The surface this binder covers is a run of helices and a connecting loop on a PIN domain-containing protein from Runella, and it is strongly acidic, with a few greasy side chains set among the charges. PIN domains are commonly nucleases. The binder is a nanobody, which reaches its target mainly through three variable loops, CDR1, CDR2 and CDR3. All the structures and binding effects described here were computed, not measured, and they may be wrong.

Target sequence: MGARYLIDTSGYSRYLDDRLSVESSEFMDSVLEDAPAMCFVVKIELRSFQGDVDREHTIADLVNSSRIIELTDDVIEKTIELRKKAKIKLPDAIIAATAIIHNLTLLSTNDSDFLKVPKLKYKSLNT

Starting nanobody sequence: QVQLVESGGGLVQAGGSLRLSCAASGYTEYILRAGWFRQAPGKEREGVAAMSVADGSTLYADSVKGRFTISRDKGKNTVYLQMDSLKPEDTATYYCAALFFRRSGQMRRQWGQGTQVTVSS

Numbering simply runs along each chain as shown, not by an antibody scheme. On the target, the acidic residues include Asp18, Glu26, Asp29, Glu33, Asp54 and Asp61, and the greasy ones include Leu16, Val22, Leu32 and Leu62. Each trial altered the parent sequence, meaning the best design so far, and a variant replaced it only if it was predicted to be better.

The first trial was L32F, in CDR1 of the binder. The starting design had no modelled pose that could be trusted, so nothing reliable can be said about what Leu32 touched. Against the target, the L32F form was predicted to perform better than the parent sequence, and Phe32 was carried forward. The model now placed Phe32 against the target's Tyr15 and Thr58. A likely reason is that the broad aromatic ring offers more surface for packing than leucine does.

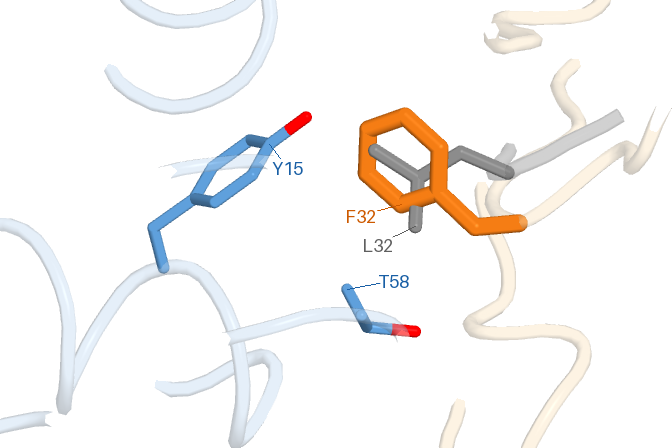
Close-up of L32F, with the old side chain in gray, the new one in orange, and target residues Tyr15 and Thr58 in blue. In every panel, a dashed line is a polar contact in that particular model; the description keeps to bonds found in a majority of the models.

The next trial combined Y30H, F32H and G105S. In the parent sequence, Tyr30 made light contact with the target's Thr58 and Asp61, Phe32 lay against Tyr15 and Thr58, and Gly105, in CDR3, just reached Ser65. On the matter of these three changes together, predicted binding suffered badly, and the parent sequence stayed as it was. The model no longer gave a reliable pose, so there were no new contacts to read. Histidine is more polar than phenylalanine, which may have hurt at position 32, but the trial could not separate the three changes.

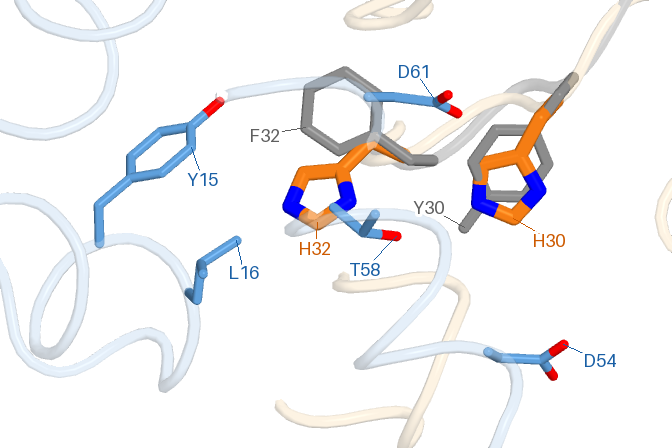
Close-up of Y30H and F32H, laid onto the earlier design's pose, near target residues Tyr15, Leu16, Asp54, Thr58 and Asp61.

A54G came next, in CDR2. Ala54 rested against the target's Asp54. A54G versus the parent sequence: predicted worse, so alanine was kept. Gly54 had no lasting contact with the target, although the binder's Ser52 gained a hydrogen bond to Asp18. Glycine has no side chain beyond a hydrogen, so the simplest inference is that a small but useful contact was lost.

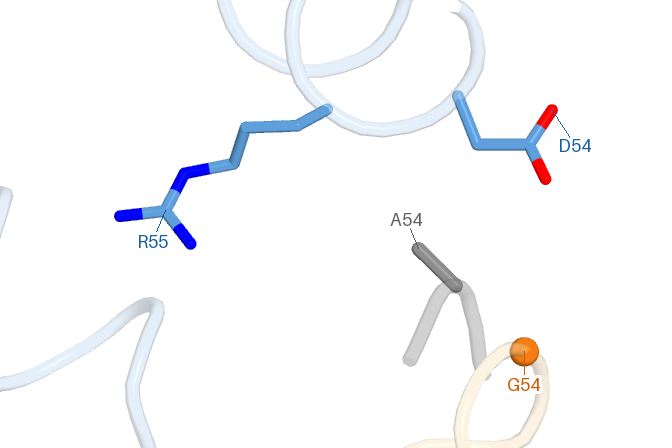
Close-up of A54G, with target residues Asp54 and Arg55.

Then came Y30M, S52Q and F101I, made together. Tyr30 lightly touched Thr58 and Asp61, Ser52 was close to Leu16 and Asp18, and Phe101, in CDR3, covered Asp61, Leu62 and Ser65. The combined substitutions were predicted to enhance affinity for the target, and all three were carried forward. Gln52 now used its side chain to hydrogen-bond the backbone of Tyr15. Met30 had no steady contact, and Ile101 kept only Asp61. Elsewhere, the binder's Phe32 reached Leu62, its Leu99 reached the target's Leu32, and its Met107 reached Ser65, while Ala54 lost Asp54 and Arg109 lost a salt bridge with Glu33. The longer, still polar glutamine may have helped, but the gain belongs to the set.

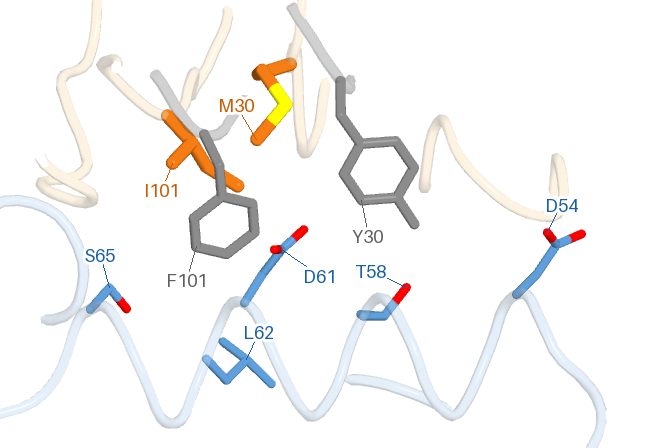
Close-up of Y30M and F101I, with target residues Asp54, Thr58, Asp61, Leu62 and Ser65.

Position 54 returned with A54I. In this parent sequence, Ala54 made only slight contact with the target's Asp54 and Thr58. If A54I were made, binding of this binder to the target would probably be compromised, so alanine stayed again. Ile54 actually sat more firmly against Asp54, so the contacts do not explain the loss.

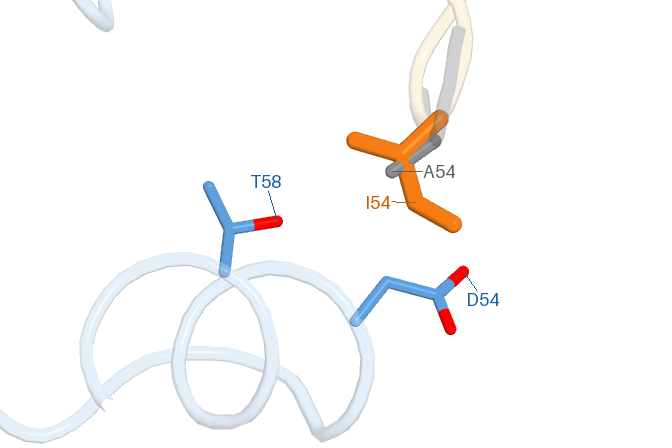
Close-up of A54I, with target residues Asp54 and Thr58.

One residue along in CDR2, the change was D55L. The binder's Asp55 had no steady partner on the target. One would expect the D55L variant, compared with the parent sequence, to bind the target far more tightly, and Leu55 was carried forward. It settled among Leu16, Asp54, Arg55 and Thr58 of the target. Around it, Phe32 gained contact with Asp61, Gln52 with Leu16, and the side chain of Ser57 formed a hydrogen bond to the backbone of Leu16. The likely reason is that a greasy side chain could pack where a charged one had found nothing to hold.

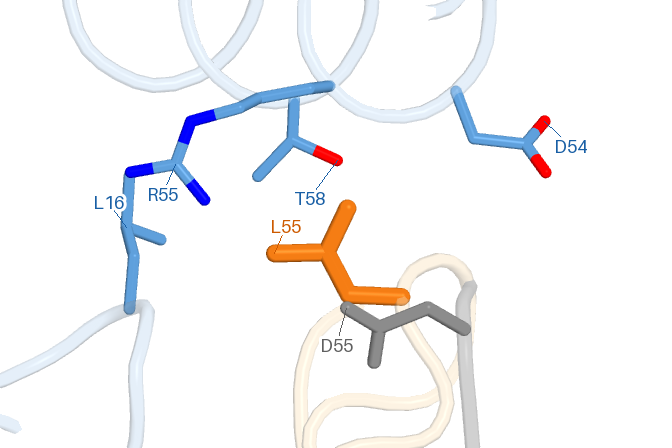
Close-up of D55L, with target residues Leu16, Asp54, Arg55 and Thr58.

M107V followed, in CDR3. Met107 lay against the target's Leu32 and Ser65. Against the target, the M107V form was predicted to perform about on a par with the parent sequence, and methionine was retained. Val107 kept Leu32 and exchanged Ser65 for Glu33. Some neighbouring contacts fell away: Phe32 with Asp61, Leu55 with Thr58, and the binder's Leu99 with the target's Leu32. Both side chains are hydrophobic, which may be why the swap was tolerated.

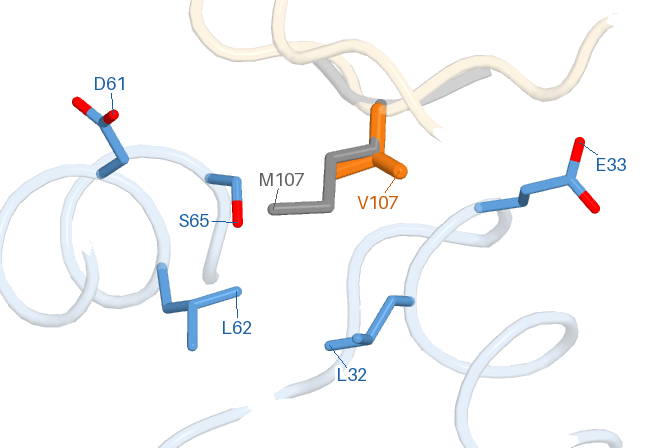
Close-up of M107V, with target residues Leu32, Glu33, Asp61, Leu62 and Ser65.

The next change, R109L, was also in CDR3. Arg109 made a salt bridge with Glu26, lay along Asp29, and used its backbone to hydrogen-bond Glu33. On the matter of R109L, predicted binding was more or less unaffected, and arginine stayed in the parent sequence. Leu109 kept the backbone bond and leaned on Glu33, while the backbone of the binder's Gly47 picked up a hydrogen bond to Glu26. Losing a positive charge on so acidic a surface would normally look costly, and the contacts do not fully explain why it was not.

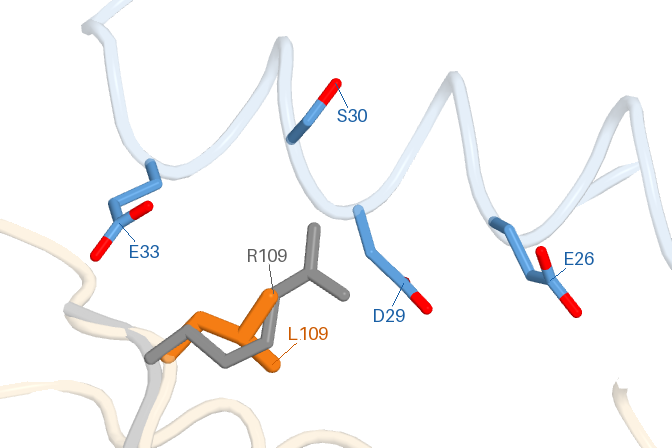
Close-up of R109L, with target residues Glu26, Asp29, Ser30 and Glu33.

In CDR1, the change was R33N. Arg33 was a busy residue: it lay against Tyr15, formed salt bridges with Asp18 and Asp29, and hydrogen-bonded Ser25. R33N versus the parent sequence: predicted far worse, so Arg33 remained. Asn33 still hydrogen-bonded Tyr15 and Asp29 and rested against Asp29, but both salt bridges and the bond to Ser25 were gone. Asparagine carries no charge, so it cannot replace arginine's attraction to the two aspartates, and that is the probable cause.

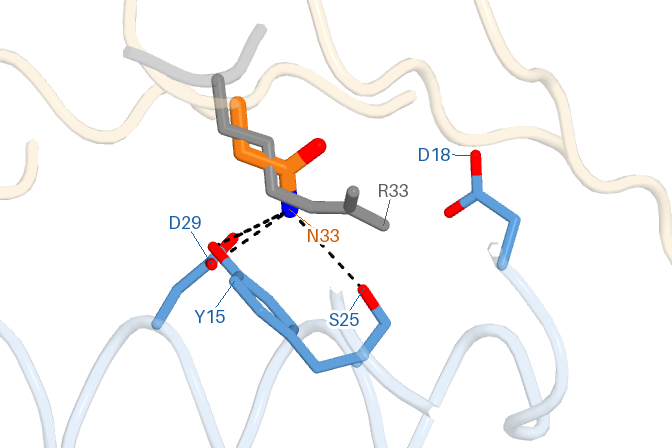
Close-up of R33N, with target residues Tyr15, Asp18, Ser25 and Asp29.

Another combined trial made M30Y, S57P and I101F. Met30 only grazed Asp61. The side chain of Ser57 hydrogen-bonded the backbone of Leu16 and also Asp18, which it lay against, and Ile101 rested on Asp61. The combined substitution was predicted to be roughly neutral with respect to affinity for the target, and none of it was carried forward. Tyr30 gained a hydrogen bond to Asp61, Pro57 sat against Asp17 and Asp18, and Phe101 covered Asp61, Leu62 and Ser65. Phe32 moved from Asp61 to Leu16, Gly47's backbone bonded Glu26, and Lys76 formed a salt bridge with Asp54. Against that, Arg33 lost Ser25, and the binder's Leu99 lost the target's Leu32. Gains and losses may have cancelled, but the individual effects stay hidden.

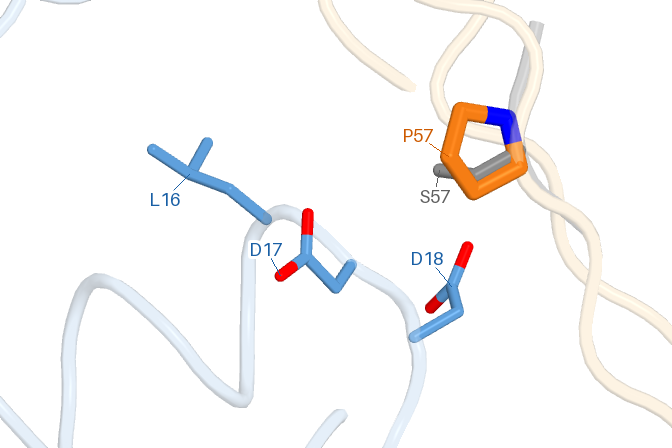
Close-up of S57P, with target residues Leu16, Asp17 and Asp18.

At position 105, toward the tip of CDR3, the change was G105N. Gly105 had only slight contact with the target's Asn64 and Ser65. If G105N were made, binding of this binder to the target would probably be left much as it was, so glycine was kept. Asn105 rested more firmly on Asn64. One more polar contact at this spot seemed to add little.

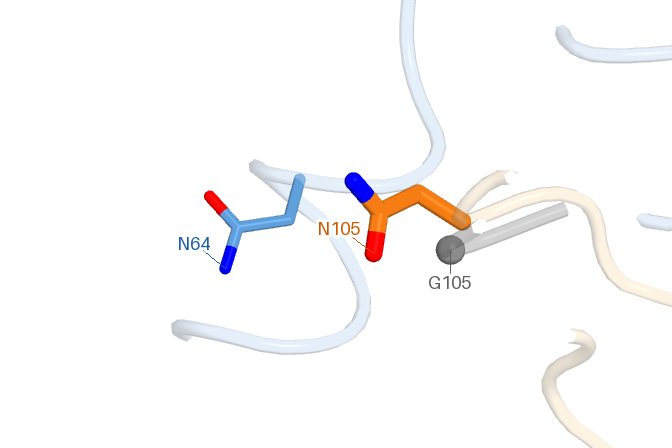
Close-up of G105N, with target residue Asn64.

The same glycine, with the same slight contacts, was then altered by G105S. One would expect the G105S variant, compared with the parent sequence, to bind the target about as tightly, and glycine stayed. Ser105, like asparagine, sat against Asn64. This suggests that G105S was not the main problem in the earlier trial with the two histidines, though the rest of the sequence had changed since then.

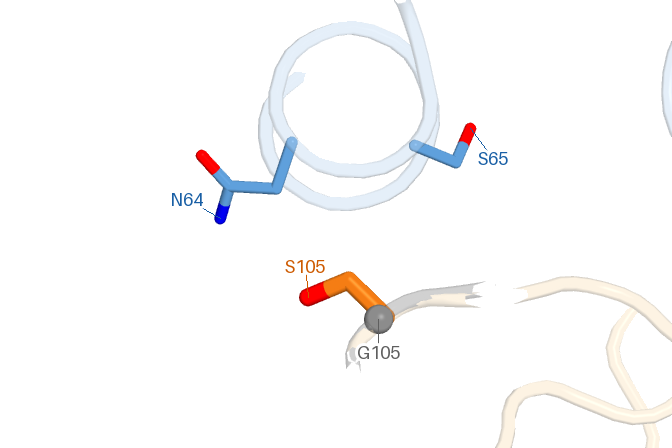
Close-up of G105S, with target residues Asn64 and Ser65.

R33K revisited the busy arginine of CDR1, with its salt bridges to Asp18 and Asp29, its hydrogen bond to Ser25 and its packing against Tyr15. Against the target, the R33K form was predicted to perform about on a par with the parent sequence, which kept its arginine. Lys33 held on to Tyr15, Ser25 and the salt bridge with Asp29, but gave up Asp18. Gln52 also lost Leu16, and Ser57 no longer lay against Asp18. Since asparagine had done so poorly here, the positive charge looks like the feature that matters.

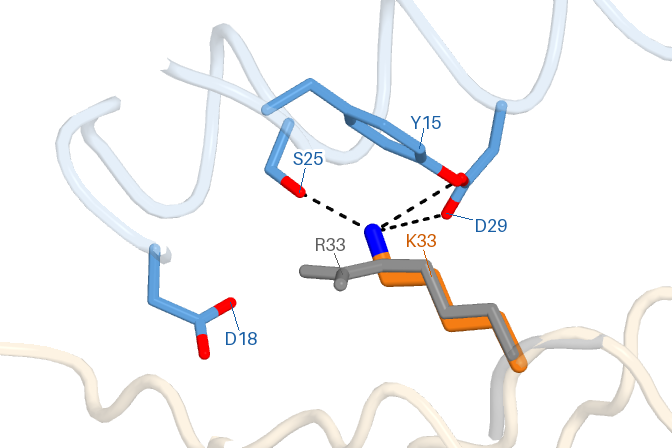
Close-up of R33K, with target residues Tyr15, Asp18, Ser25 and Asp29.

R109N took up the other arginine, which bridged to Glu26, lay along Asp29 and bonded Glu33 through its backbone. On the matter of R109N, predicted binding suffered, and Arg109 stayed. Asn109 kept Asp29 and the backbone bond, and added contact with Glu33. Phe37 gained Val22, Gly47's backbone bonded Glu23, and Trp111 met Glu26, while Ser57 lost its bond to the backbone of Leu16. The missing salt bridge is a tempting explanation, but leucine lost it too without a clear penalty, so the cause remains open.

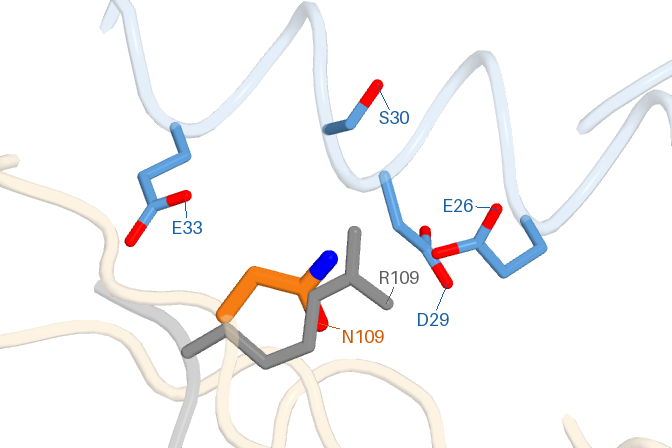
Close-up of R109N, with target residues Glu26, Asp29, Ser30 and Glu33.

L55H tested the CDR2 leucine that lay among Leu16, Asp54, Arg55 and Thr58. L55H versus the parent sequence: predicted worse, so leucine was kept. His55 made a side-chain hydrogen bond to the backbone of Leu16, but the packing with all four residues was gone. Histidine is the more polar of the two, and a single hydrogen bond probably did not make up for the lost hydrophobic contact.

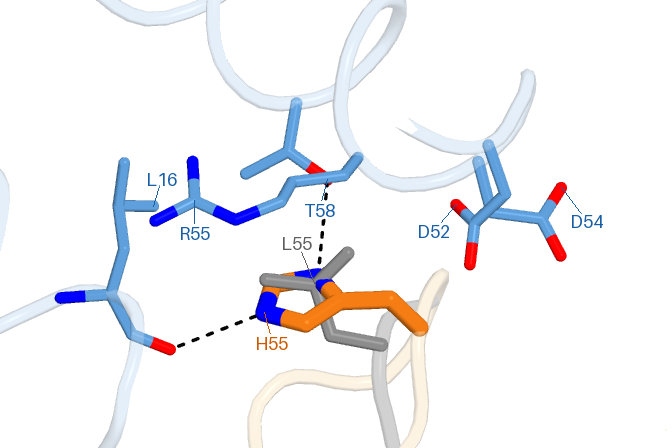
Close-up of L55H, with target residues Leu16, Asp52, Asp54, Arg55 and Thr58.

Three CDR3 changes were then made together: L99D, I101G and R108T. The binder's Leu99 lay against Asp29, Leu32 and Glu33 of the target, Ile101 against Asp61, and Arg108 just met Glu33. The combined substitution was predicted to reduce affinity for the target severely, and the parent sequence was unchanged. No dependable pose remained, so no new contacts could be read. All three changes removed greasy bulk or positive charge, but this trial could not say which of them mattered.

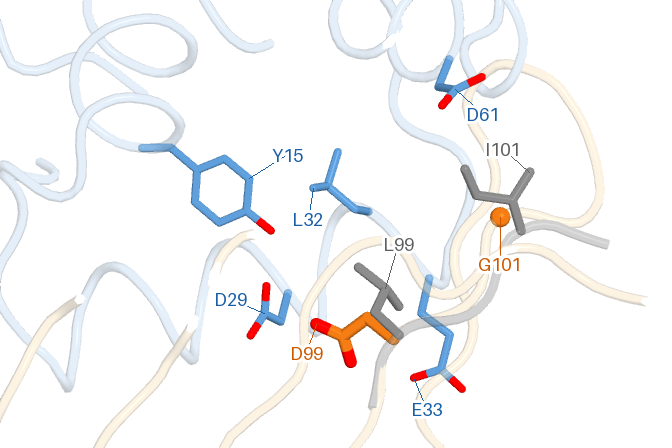
Close-up of L99D and I101G, laid onto the earlier design's pose, near target residues Tyr15, Asp29, Leu32, Glu33 and Asp61.

L99D was then made alone, replacing the same leucine with the same three neighbours. If L99D were made, binding of this binder to the target would probably be badly compromised, and Leu99 stayed. Again the model gave no pose worth trusting. The likely reason is repulsion, since the change puts a negative charge beside Asp29 and Glu33. This one change was enough for a large predicted loss, though that does not clear I101G or R108T of a share in the previous one.

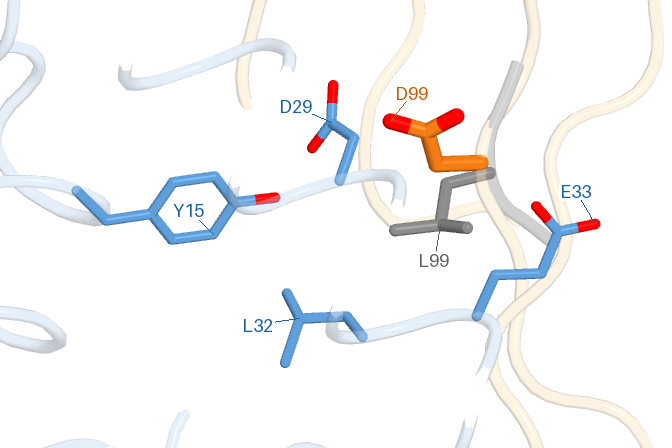
Close-up of L99D, laid onto the earlier design's pose, near target residues Tyr15, Asp29, Leu32 and Glu33.

The next trial joined R33E, L55P and G105K. Arg33 held Asp18, Asp29, Ser25 and Tyr15, Leu55 packed among Leu16, Asp54, Arg55 and Thr58, and Gly105 lightly met Asn64 and Ser65. One would expect this triple variant, compared with the parent sequence, to bind the target far more weakly, and none of it was carried forward. The pose could not be trusted either. R33E reverses the charge facing two aspartates, which is a plausible cause, but the three effects were not separated.

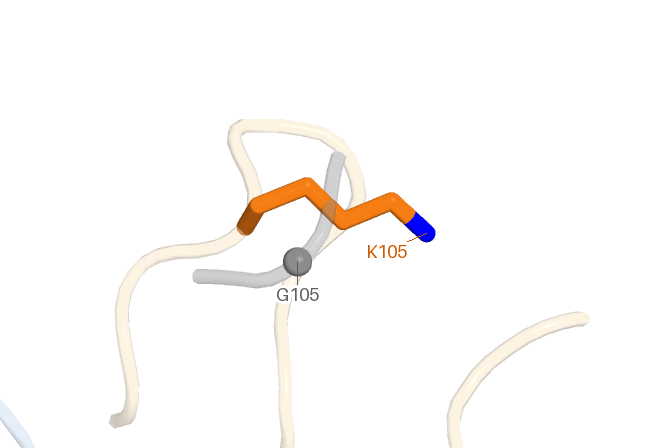
Close-up of G105K, laid onto the earlier design's pose, where no target residue is close enough to be drawn.

The best design overall was therefore the parent sequence that emerged from the D55L trial. It carries L32F, Y30M, S52Q, F101I and D55L, and it was predicted to bind far better than the starting nanobody, through an interface modelled with confidence.

Final nanobody sequence: QVQLVESGGGLVQAGGSLRLSCAASGYTEMIFRAGWFRQAPGKEREGVAAMQVALGSTLYADSVKGRFTISRDKGKNTVYLQMDSLKPEDTATYYCAALFIRRSGQMRRQWGQGTQVTVSS

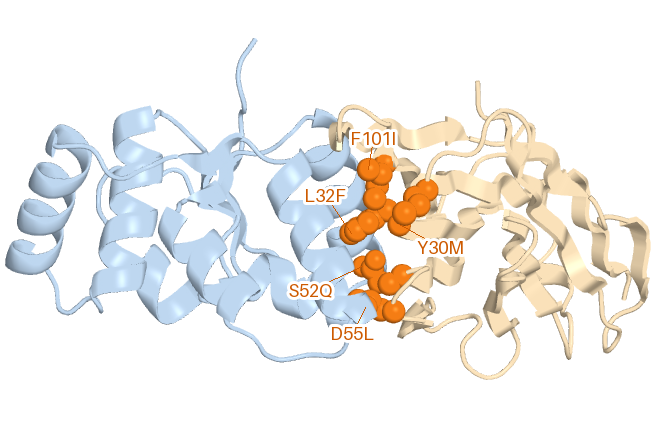
The whole final complex, with the target in pale blue, the binder in pale orange, and the side chains that differ from the start as orange spheres.

What, then, does this target want from a binder? The predictions favor a positive charge at position 33, facing Asp18 and Asp29: arginine and lysine served about equally, while neutral asparagine was much poorer. They favor greasy side chains at three places: phenylalanine at 32, over Tyr15, Thr58, Asp61 and Leu62; leucine at 55, beside Leu16 and Thr58; and leucine at 99, against the target's Leu32. Position 107 accepted either methionine or valine. Position 54 did best with alanine, since both glycine and isoleucine were predicted to be worse.

Other lessons are softer. Gln52 and Ser57 make hydrogen bonds that look useful, but neither residue was tested alone. Positions 30 and 101 changed only in company. Position 109 took arginine or leucine but not asparagine, for reasons the contacts leave unclear. Position 105 tolerated small polar residues without gaining from them. The clearest thing to avoid is a negative charge facing this acidic surface, as L99D showed on its own. The next is trading the leucine at 55 for something more polar.